The target is a NIPSNAP domain-containing protein from Alphaproteobacteria.

Target sequence: MIIDHRTYYTKAARTGDFLSLWERMALPYQMKYLEDFIGMFTCDVGDLSQIVHLWRYENQGERERRRTEMYQDPGWLQYIEELKASELLVKMENKILKPVSFSPMQ

Starting nanobody binder (both chains numbered sequentially): QVQLVESGGGLVQAEGSLRLSCLVSGDTIEHRILGWYRQAPGKQREFVARIMNETLIVYADSVRGRFTISKDNSKKTLYLQMGSLQPEDTAVYYCRLNSFPIYWGQGTQVTVSS

Computed backbone of the complex, before any changes:
Amino acid sequence: MIIDHRTYYTKAARTGDFLSLWERMALPYQMKYLEDFIGMFTCDVGDLSQIVHLWRYENQGERERRRTEMYQDPGWLQYIEELKASELLVKMENKILKPVSFSPMQ
Amino acid sequence: QVQLVESGGGLVQAEGSLRLSCLVSGDTIEHRILGWYRQAPGKQREFVARIMNETLIVYADSVRGRFTISKDNSKKTLYLQMGSLQPEDTAVYYCRLNSFPIYWGQGTQVTVSS
Repeated sequence: MIIDHRTYYTKAARTGDFLSLWERMALPYQMKYLEDFIGMFTCDVGDLSQIVHLWRYENQGERERRRTEMYQDPGWLQYIEELKASELLVKMENKILKPVSFSPMQ
Repeated sequence: QVQLVESGGGLVQAEGSLRLSCLVSGDTIEHRILGWYRQAPGKQREFVARIMNETLIVYADSVRGRFTISKDNSKKTLYLQMGSLQPEDTAVYYCRLNSFPIYWGQGTQVTVSS
């Protein structure tokens, strides 16, 4: 099992606008193709522009296969076009995490 | 301890209908993603439908328009209303709770006779 820990950074005071766009246009396709949404979080202390979301996959091969299928969906491409036009995001990064032996998440 | 128990399966003639239920004990389902999967003999388990809430529902193409997924948070129950059933829908149907760990039910048999 792996976790895709994704961090998006918005323009100042624009996290709500991005969350609304993502929920409306991205989430349906991510639920269709990626299967295991863990959660999405805003940052209450520190860098307030941050939005964190987490996804579970069996392994890296499944992550790549599922994301490749999603990238080809016209509805996802429409989301990407609207995301680009919005200019809401300034940075995106991810980490691929593995549980350690004593982690409750395995 | 979380448990998922499917019910409502059985033998039905083609074009018939069934309603499957999945009772979840040991957790709430209000903010949970739940789904139905099925496995026909000699085939891999396949996705049927998934629900997060009333506005976020996903169906496999093979069942779209014939099946309806829903959940009742107060009863901790996931449903699958299956209509226009065909012999190709014959399978063991499993409910799945997207949690840590992932929980599966034991399955309920659906058999559609021609």

Every structure and change in binding here comes from computation, not experiment.

Binder Arg50 in CDR2 salt-bridges target Glu35 and hydrogen-bonds to the Met31 backbone; Pro101 in CDR3 grazes target Arg56. Comment on whether Arg50Val with Pro101Arg favours or disfavours binding.

Prediction: The pair disfavours binding, and the starting design remains the incumbent. Val50 only packs against target Met31, while Arg101 makes glancing contacts. Losing the salt bridge probably contributes.

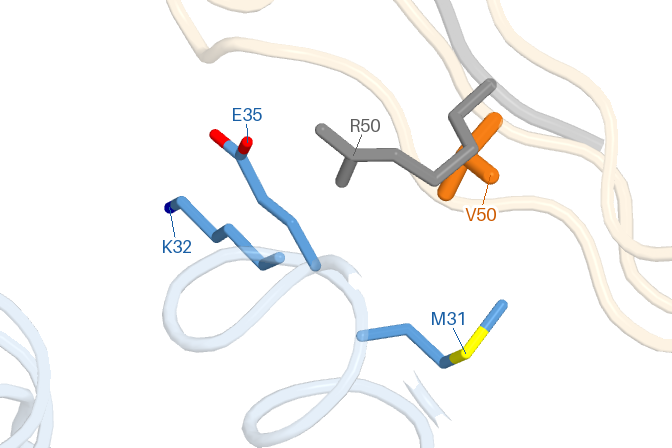
Arg50Val, old side chain gray and new orange, with target Met31, Lys32 and Glu35 in blue. Dashes in these pictures mark polar contacts in a single prediction; the description keeps to bonds found in a majority of the models.

Binder Leu56 in CDR2 rests on target Leu27 and Pro28; the Ser99 backbone in CDR3 hydrogen-bonds to target Arg56. Would you expect Leu56Val with Ser99Arg to loosen the binder's hold?

Prediction: Yes, greatly, and no reliable pose emerges. Valine may be too short, and the new arginine may repel target Arg56.

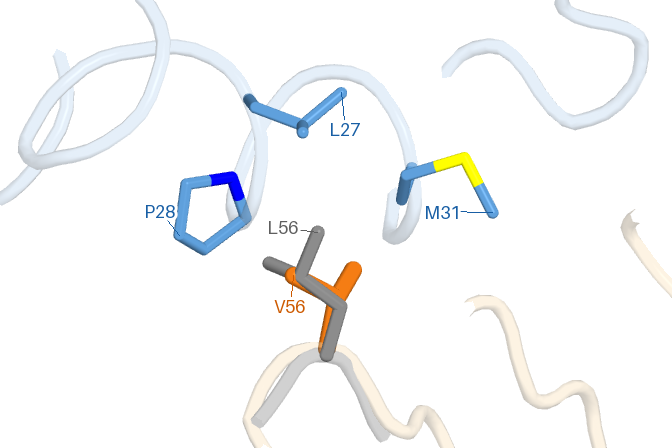
Leu56Val with target Leu27, Pro28 and Met31.

Binder Phe100 in CDR3 lies against target Ile38, Arg56 and Met105. Does Phe100Leu, together with Arg50Ala, Leu56Phe and Pro101Gln, reduce predicted affinity?

Prediction: Yes, it reduces it. The pose shifts: Phe56 reaches target Phe37, Leu100 moves to Pro104, and Gln101 only brushes Arg56. Ala50 cannot pair with target Glu35, one plausible cost.

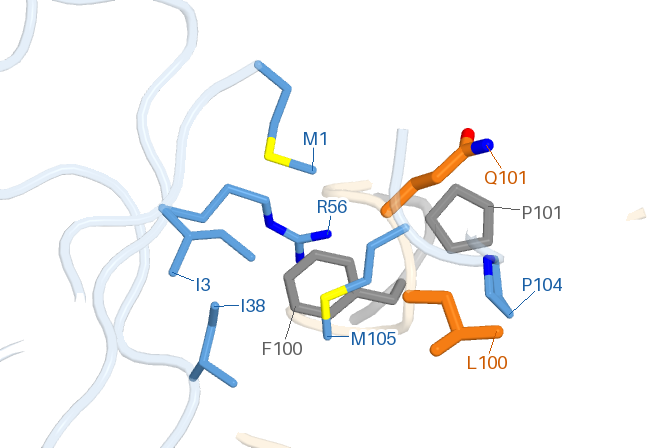
Phe100Leu and Pro101Gln with target Ile38, Arg56, Pro104 and Met105.

Binder Val58 in CDR2 packs against target Met31 and Lys32. Comment on whether Val58Asn with Leu56Phe favours or disfavours binding.

Prediction: It strongly disfavours binding, leaving the pose uncertain. A polar amide may suit the greasy Met31 surface poorly.

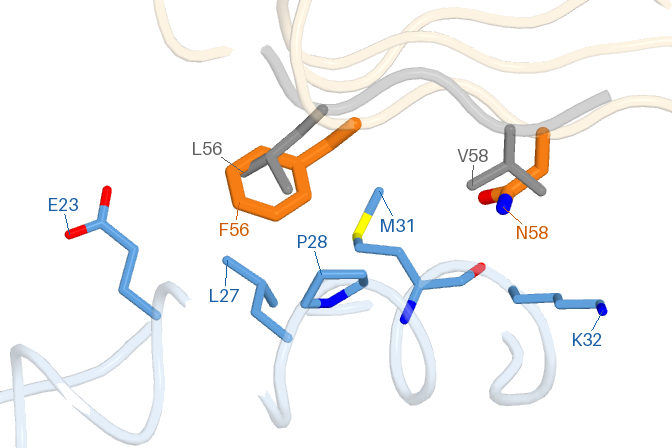
Leu56Phe and Val58Asn with target Leu27, Pro28, Met31 and Lys32.

Binder Asn98 in CDR3 touches target Asp36 and hydrogen-bonds to Arg56 and the Phe37 backbone. Would you expect Asn98Tyr with Phe100Arg to loosen the hold?

Prediction: Yes, severely, with no dependable pose. Tyrosine may crowd the site, while arginine puts positive charge near target Arg56.

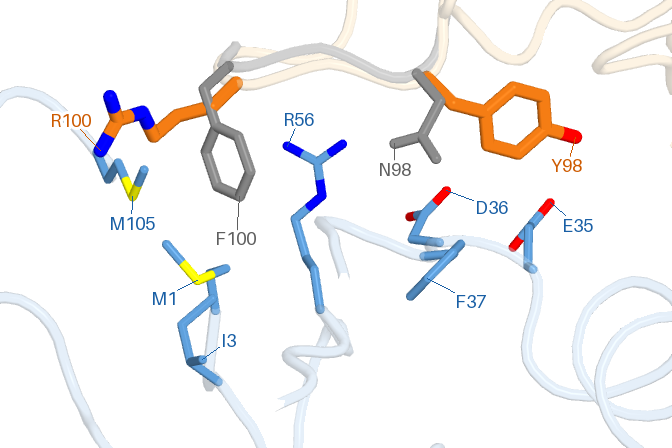
Asn98Tyr and Phe100Arg, overlaid on the incumbent's pose, with target Asp36, Phe37, Arg56 and Met105.

Binder Asn53 in CDR2 has no stable contact, and Pro101 only skims target Arg56. Does Asn53Arg with Pro101Tyr reduce predicted affinity?

Prediction: No, it raises it, and this mutant becomes the incumbent. Tyr101 packs against target Pro104 and hydrogen-bonds to its backbone; Arg53 just reaches Glu23. The added ring contact and the complementary charge could both help.

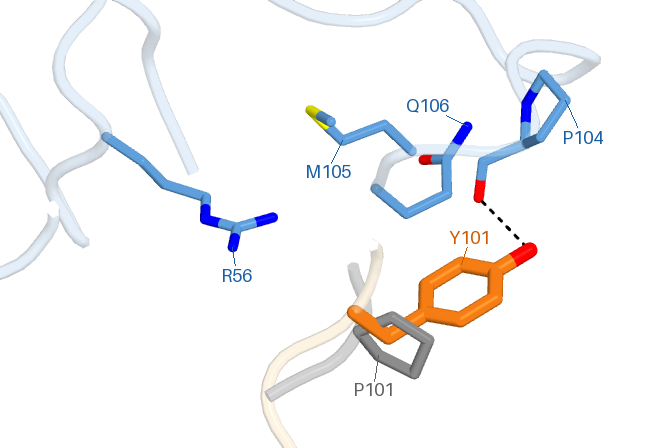
Pro101Tyr with target Arg56, Pro104 and Met105.

In CDR2, binder Met52 touches target Leu27, Met31 and Phe37, while Val58 now touches only Lys32. Comment on whether Met52Tyr with Val58Phe favours or disfavours binding.

Prediction: It favours binding, and both substitutions are kept. Tyr52, Phe58 and the unchanged Leu56 all meet target Met31, with Phe58 also against Lys32. Enclosing the methionine in rings probably improves packing.

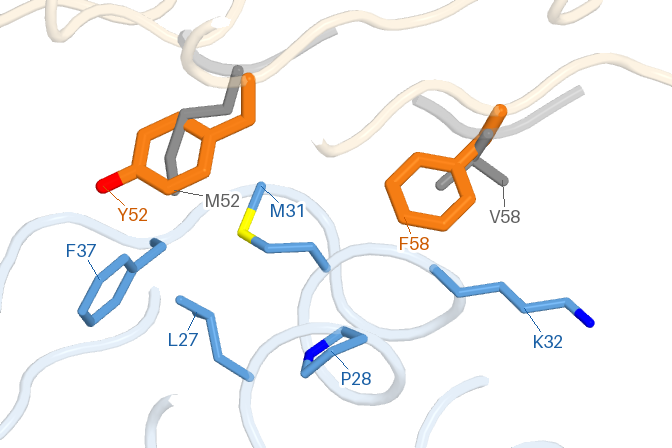
Met52Tyr and Val58Phe with target Leu27, Met31, Lys32 and Phe37.

Binder Ile102 in CDR3 leans on target Arg56, and Phe100 now covers Pro104 and Met105. Would you expect Ile102Asn, Phe100Leu, Arg50Asn and Leu56Met together to loosen the hold?

Prediction: Yes, greatly. Asn102 hydrogen-bonds to target Asp36 and Met56 reaches Glu23, but Asn50 gives up Glu35 and Leu100 retains only its backbone bond. The losses apparently outweigh the gains.

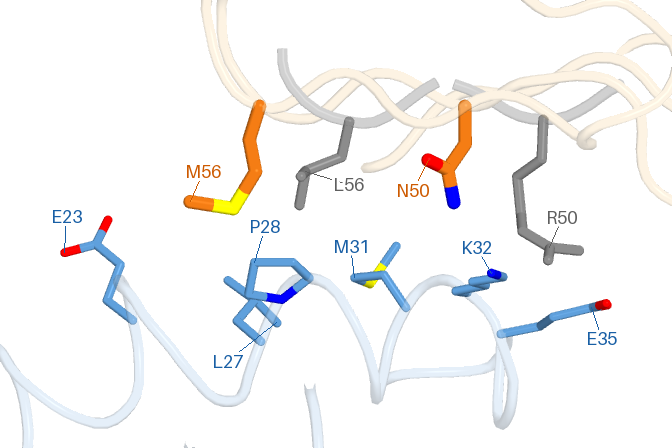
Arg50Asn and Leu56Met with target Glu23, Leu27, Met31 and Glu35.

Binder Arg50 still pairs with target Glu35, and Asn98 now hydrogen-bonds to Asp36. Does combining Arg50Trp, Leu56Ile, Asn98Asp and Ile102Val reduce predicted affinity?

Prediction: Yes, sharply, and no credible pose is found. Removing a positive charge and adding a negative one probably suits this acidic target loop badly.

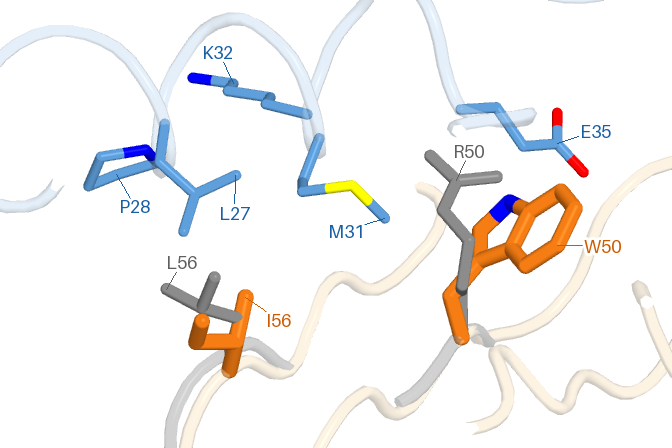
Arg50Trp and Leu56Ile, overlaid on the incumbent's pose, with target Leu27, Met31 and Glu35.

Binder Phe100 covers target Pro104 and Met105, and Ile102 touches Arg56. Comment on whether Phe100Trp with Ile102Val favours or disfavours binding.

Prediction: It does neither, so the incumbent stays. Trp100 keeps target Met105 and the backbone bond to Arg56, which Val102 only grazes. The larger ring seems tolerated.

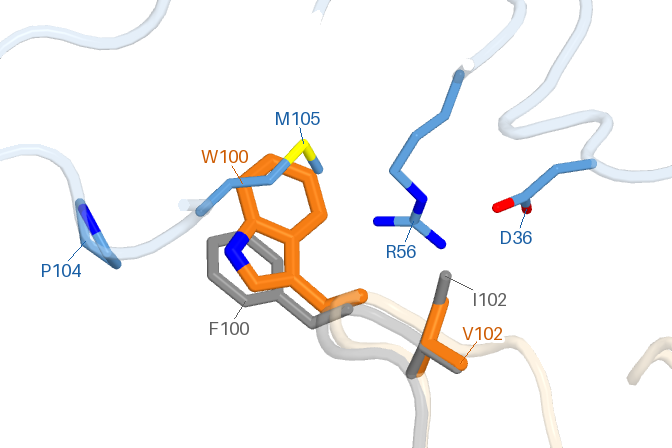
Phe100Trp and Ile102Val with target Asp36, Arg56, Pro104 and Met105.

Binder Ser99 holds target Arg56 through its backbone. Would you expect Ser99Gly with Phe100Trp to loosen the hold?

Prediction: No, the hold is essentially unchanged, and neither substitution is adopted. Gly99 makes the same bond and Trp100 again meets target Met105, suggesting that the serine side chain is dispensable.

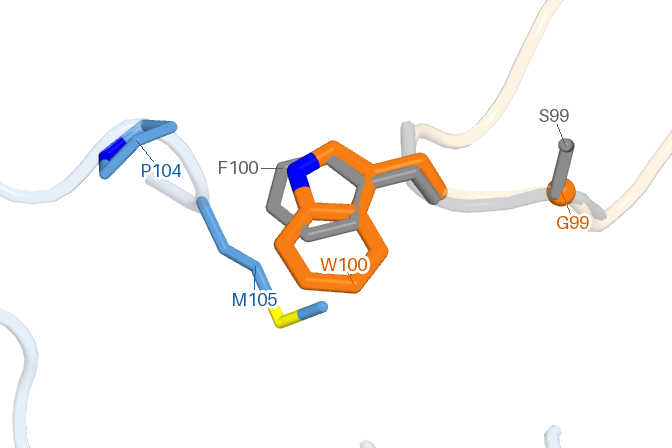
Ser99Gly and Phe100Trp with target Pro104 and Met105.

Binder Ile33 in CDR1 touches target Met31, Asp36 and Phe37, while Asn98 bonds to Asp36. Does combining Ile33Val, Asn98Ala, Ser99Gly and Phe100Trp reduce predicted affinity?

Prediction: No, it raises it, and all four enter the incumbent. Val33 keeps target Met31, Ala98 makes little contact, Trp100 gains Ile38, and Tyr52 reaches Phe37, though Tyr101 loses its hydrogen bond. Since the substitutions at 99 and 100 were neutral together, the smaller residues at 33 and 98 may let these rings settle better.

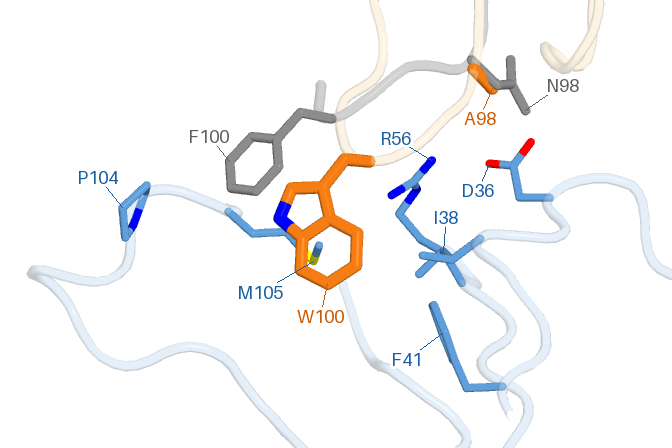
Asn98Ala and Phe100Trp with target Asp36, Ile38, Arg56 and Met105.

Binder Arg50 pairs with target Glu35 but also lies near Arg66; Leu56 covers Leu27, Pro28 and Met31. Comment on whether Arg50Glu with Leu56Asn favours or disfavours binding.

Prediction: It strongly disfavours binding, with no trustworthy pose. Glutamate probably repels target Glu35, and asparagine offers little to a hydrophobic patch.

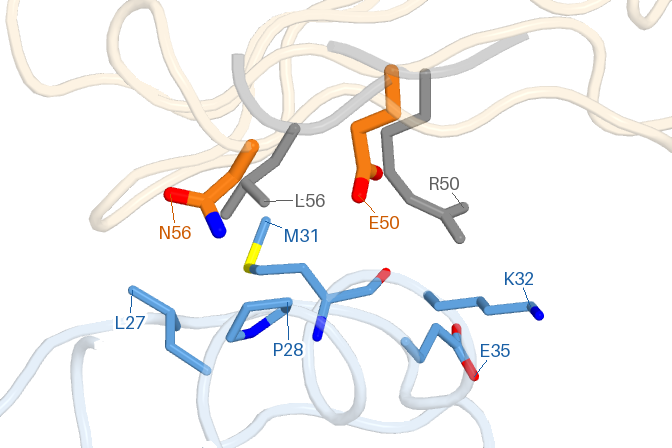
Arg50Glu and Leu56Asn with target Leu27, Pro28, Met31 and Glu35.

Binder Arg50 also hydrogen-bonds to the backbone of target Met31 and Lys32. Would you expect Arg50Lys with Leu56Tyr to loosen the hold?

Prediction: Yes, it loosens. Lys50 keeps only the bond to target Met31, Tyr56 loses its Met31 contact, and binder Tyr37 and Arg96 both release Glu35. Positive charge alone may not replace arginine's reach and branched hydrogen bonding.

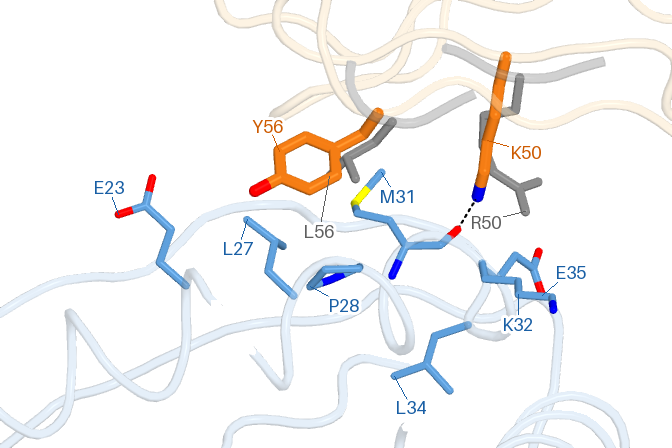
Arg50Lys and Leu56Tyr with target Leu27, Met31, Lys32 and Glu35.

Binder Ala98 sits lightly against target Asp36 and Arg56. Does Ala98Arg with Leu56Val reduce predicted affinity?

Prediction: Yes, greatly. Arg98 salt-bridges target Asp36 but approaches Arg56, which loses its bonds to the Gly99 and Trp100 backbone. Val56 retains only target Met31. Repulsion and lost packing probably outweigh the new bridge.

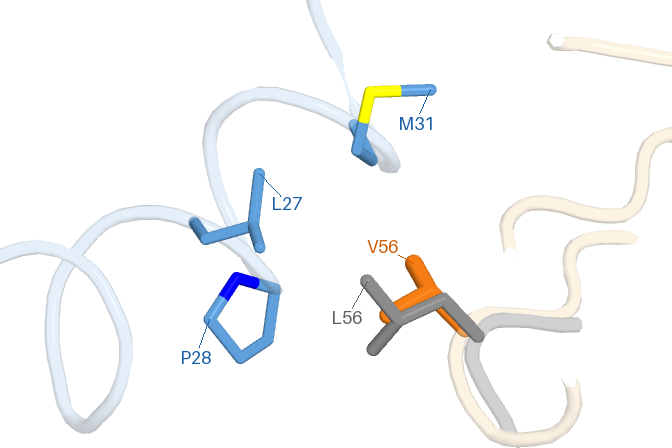
Leu56Val with target Leu27, Pro28 and Met31.

Binder Val33 touches target Met31, and Tyr52 spans Leu27, Met31 and Phe37. Comment on whether Val33Lys with Tyr52Trp favours or disfavours binding.

Prediction: It strongly disfavours binding. Lys33 bonds to the target Glu35 backbone, but binder Tyr37 and Arg50 lose that glutamate, and Trp52 loses Phe37. The larger residues may disturb this network.

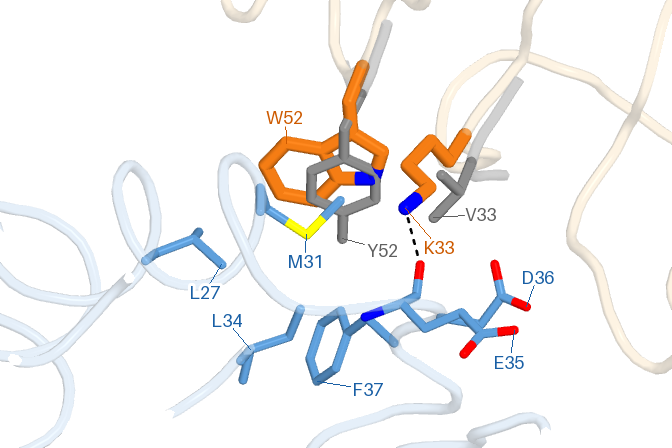
Val33Lys and Tyr52Trp with target Leu27, Met31, Glu35 and Phe37.

Binder Gly99 bonds to target Arg56, and Tyr101 rests on Pro104 and Met105. Would you expect Gly99Gln with Tyr101Phe to loosen the hold?

Prediction: Yes, it loosens, and the incumbent stands. Both new residues keep the old contacts, so these do not explain the decline.

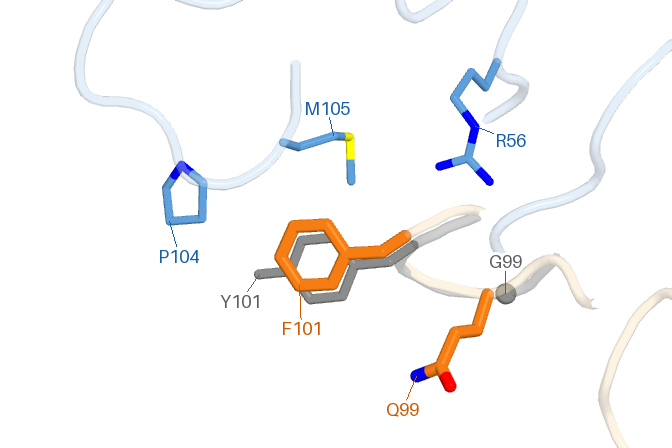
Gly99Gln and Tyr101Phe with target Arg56, Pro104 and Met105.

The best design carries Ile33Val, Met52Tyr, Asn53Arg, Val58Phe, Asn98Ala, Ser99Gly, Phe100Trp and Pro101Tyr. It has a confidently modelled interface and is predicted to bind far better than the start.

Final sequence: QVQLVESGGGLVQAEGSLRLSCLVSGDTIEHRVLGWYRQAPGKQREFVARIYRETLIFYADSVRGRFTISKDNSKKTLYLQMGSLQPEDTAVYYCRLAGWYIYWGQGTQVTVSS

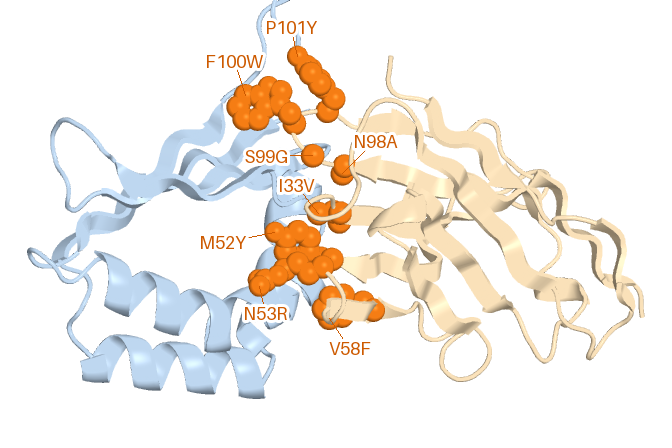
The final complex, target pale blue and binder pale orange, with side chains that differ from the start as orange spheres.

The predictions favour hydrophobic cover for the target's helical Leu27, Pro28 and Met31, supplied by binder Leu56, rings at 52 and 58, and a compact Val33. The acidic target loop suits binder Arg50 and framework Tyr37 at Glu35, with Arg96 bridging Glu35 and Asp36; nearby on the helix, Arg53 pairs with target Glu23. In CDR3, they favour small residues at 98 and 99, backbone bonds and Ile102 against target Arg56, and Trp100 and Tyr101 over target Ile38, Pro104 and Met105.

They argue against arginine at binder positions 98 to 100, lysine at 33, and acidic residues facing the acidic loop. Every mutant replacing binder Arg50 or Leu56 fares worse, though substitutions always come in groups, so individual contributions remain inferences.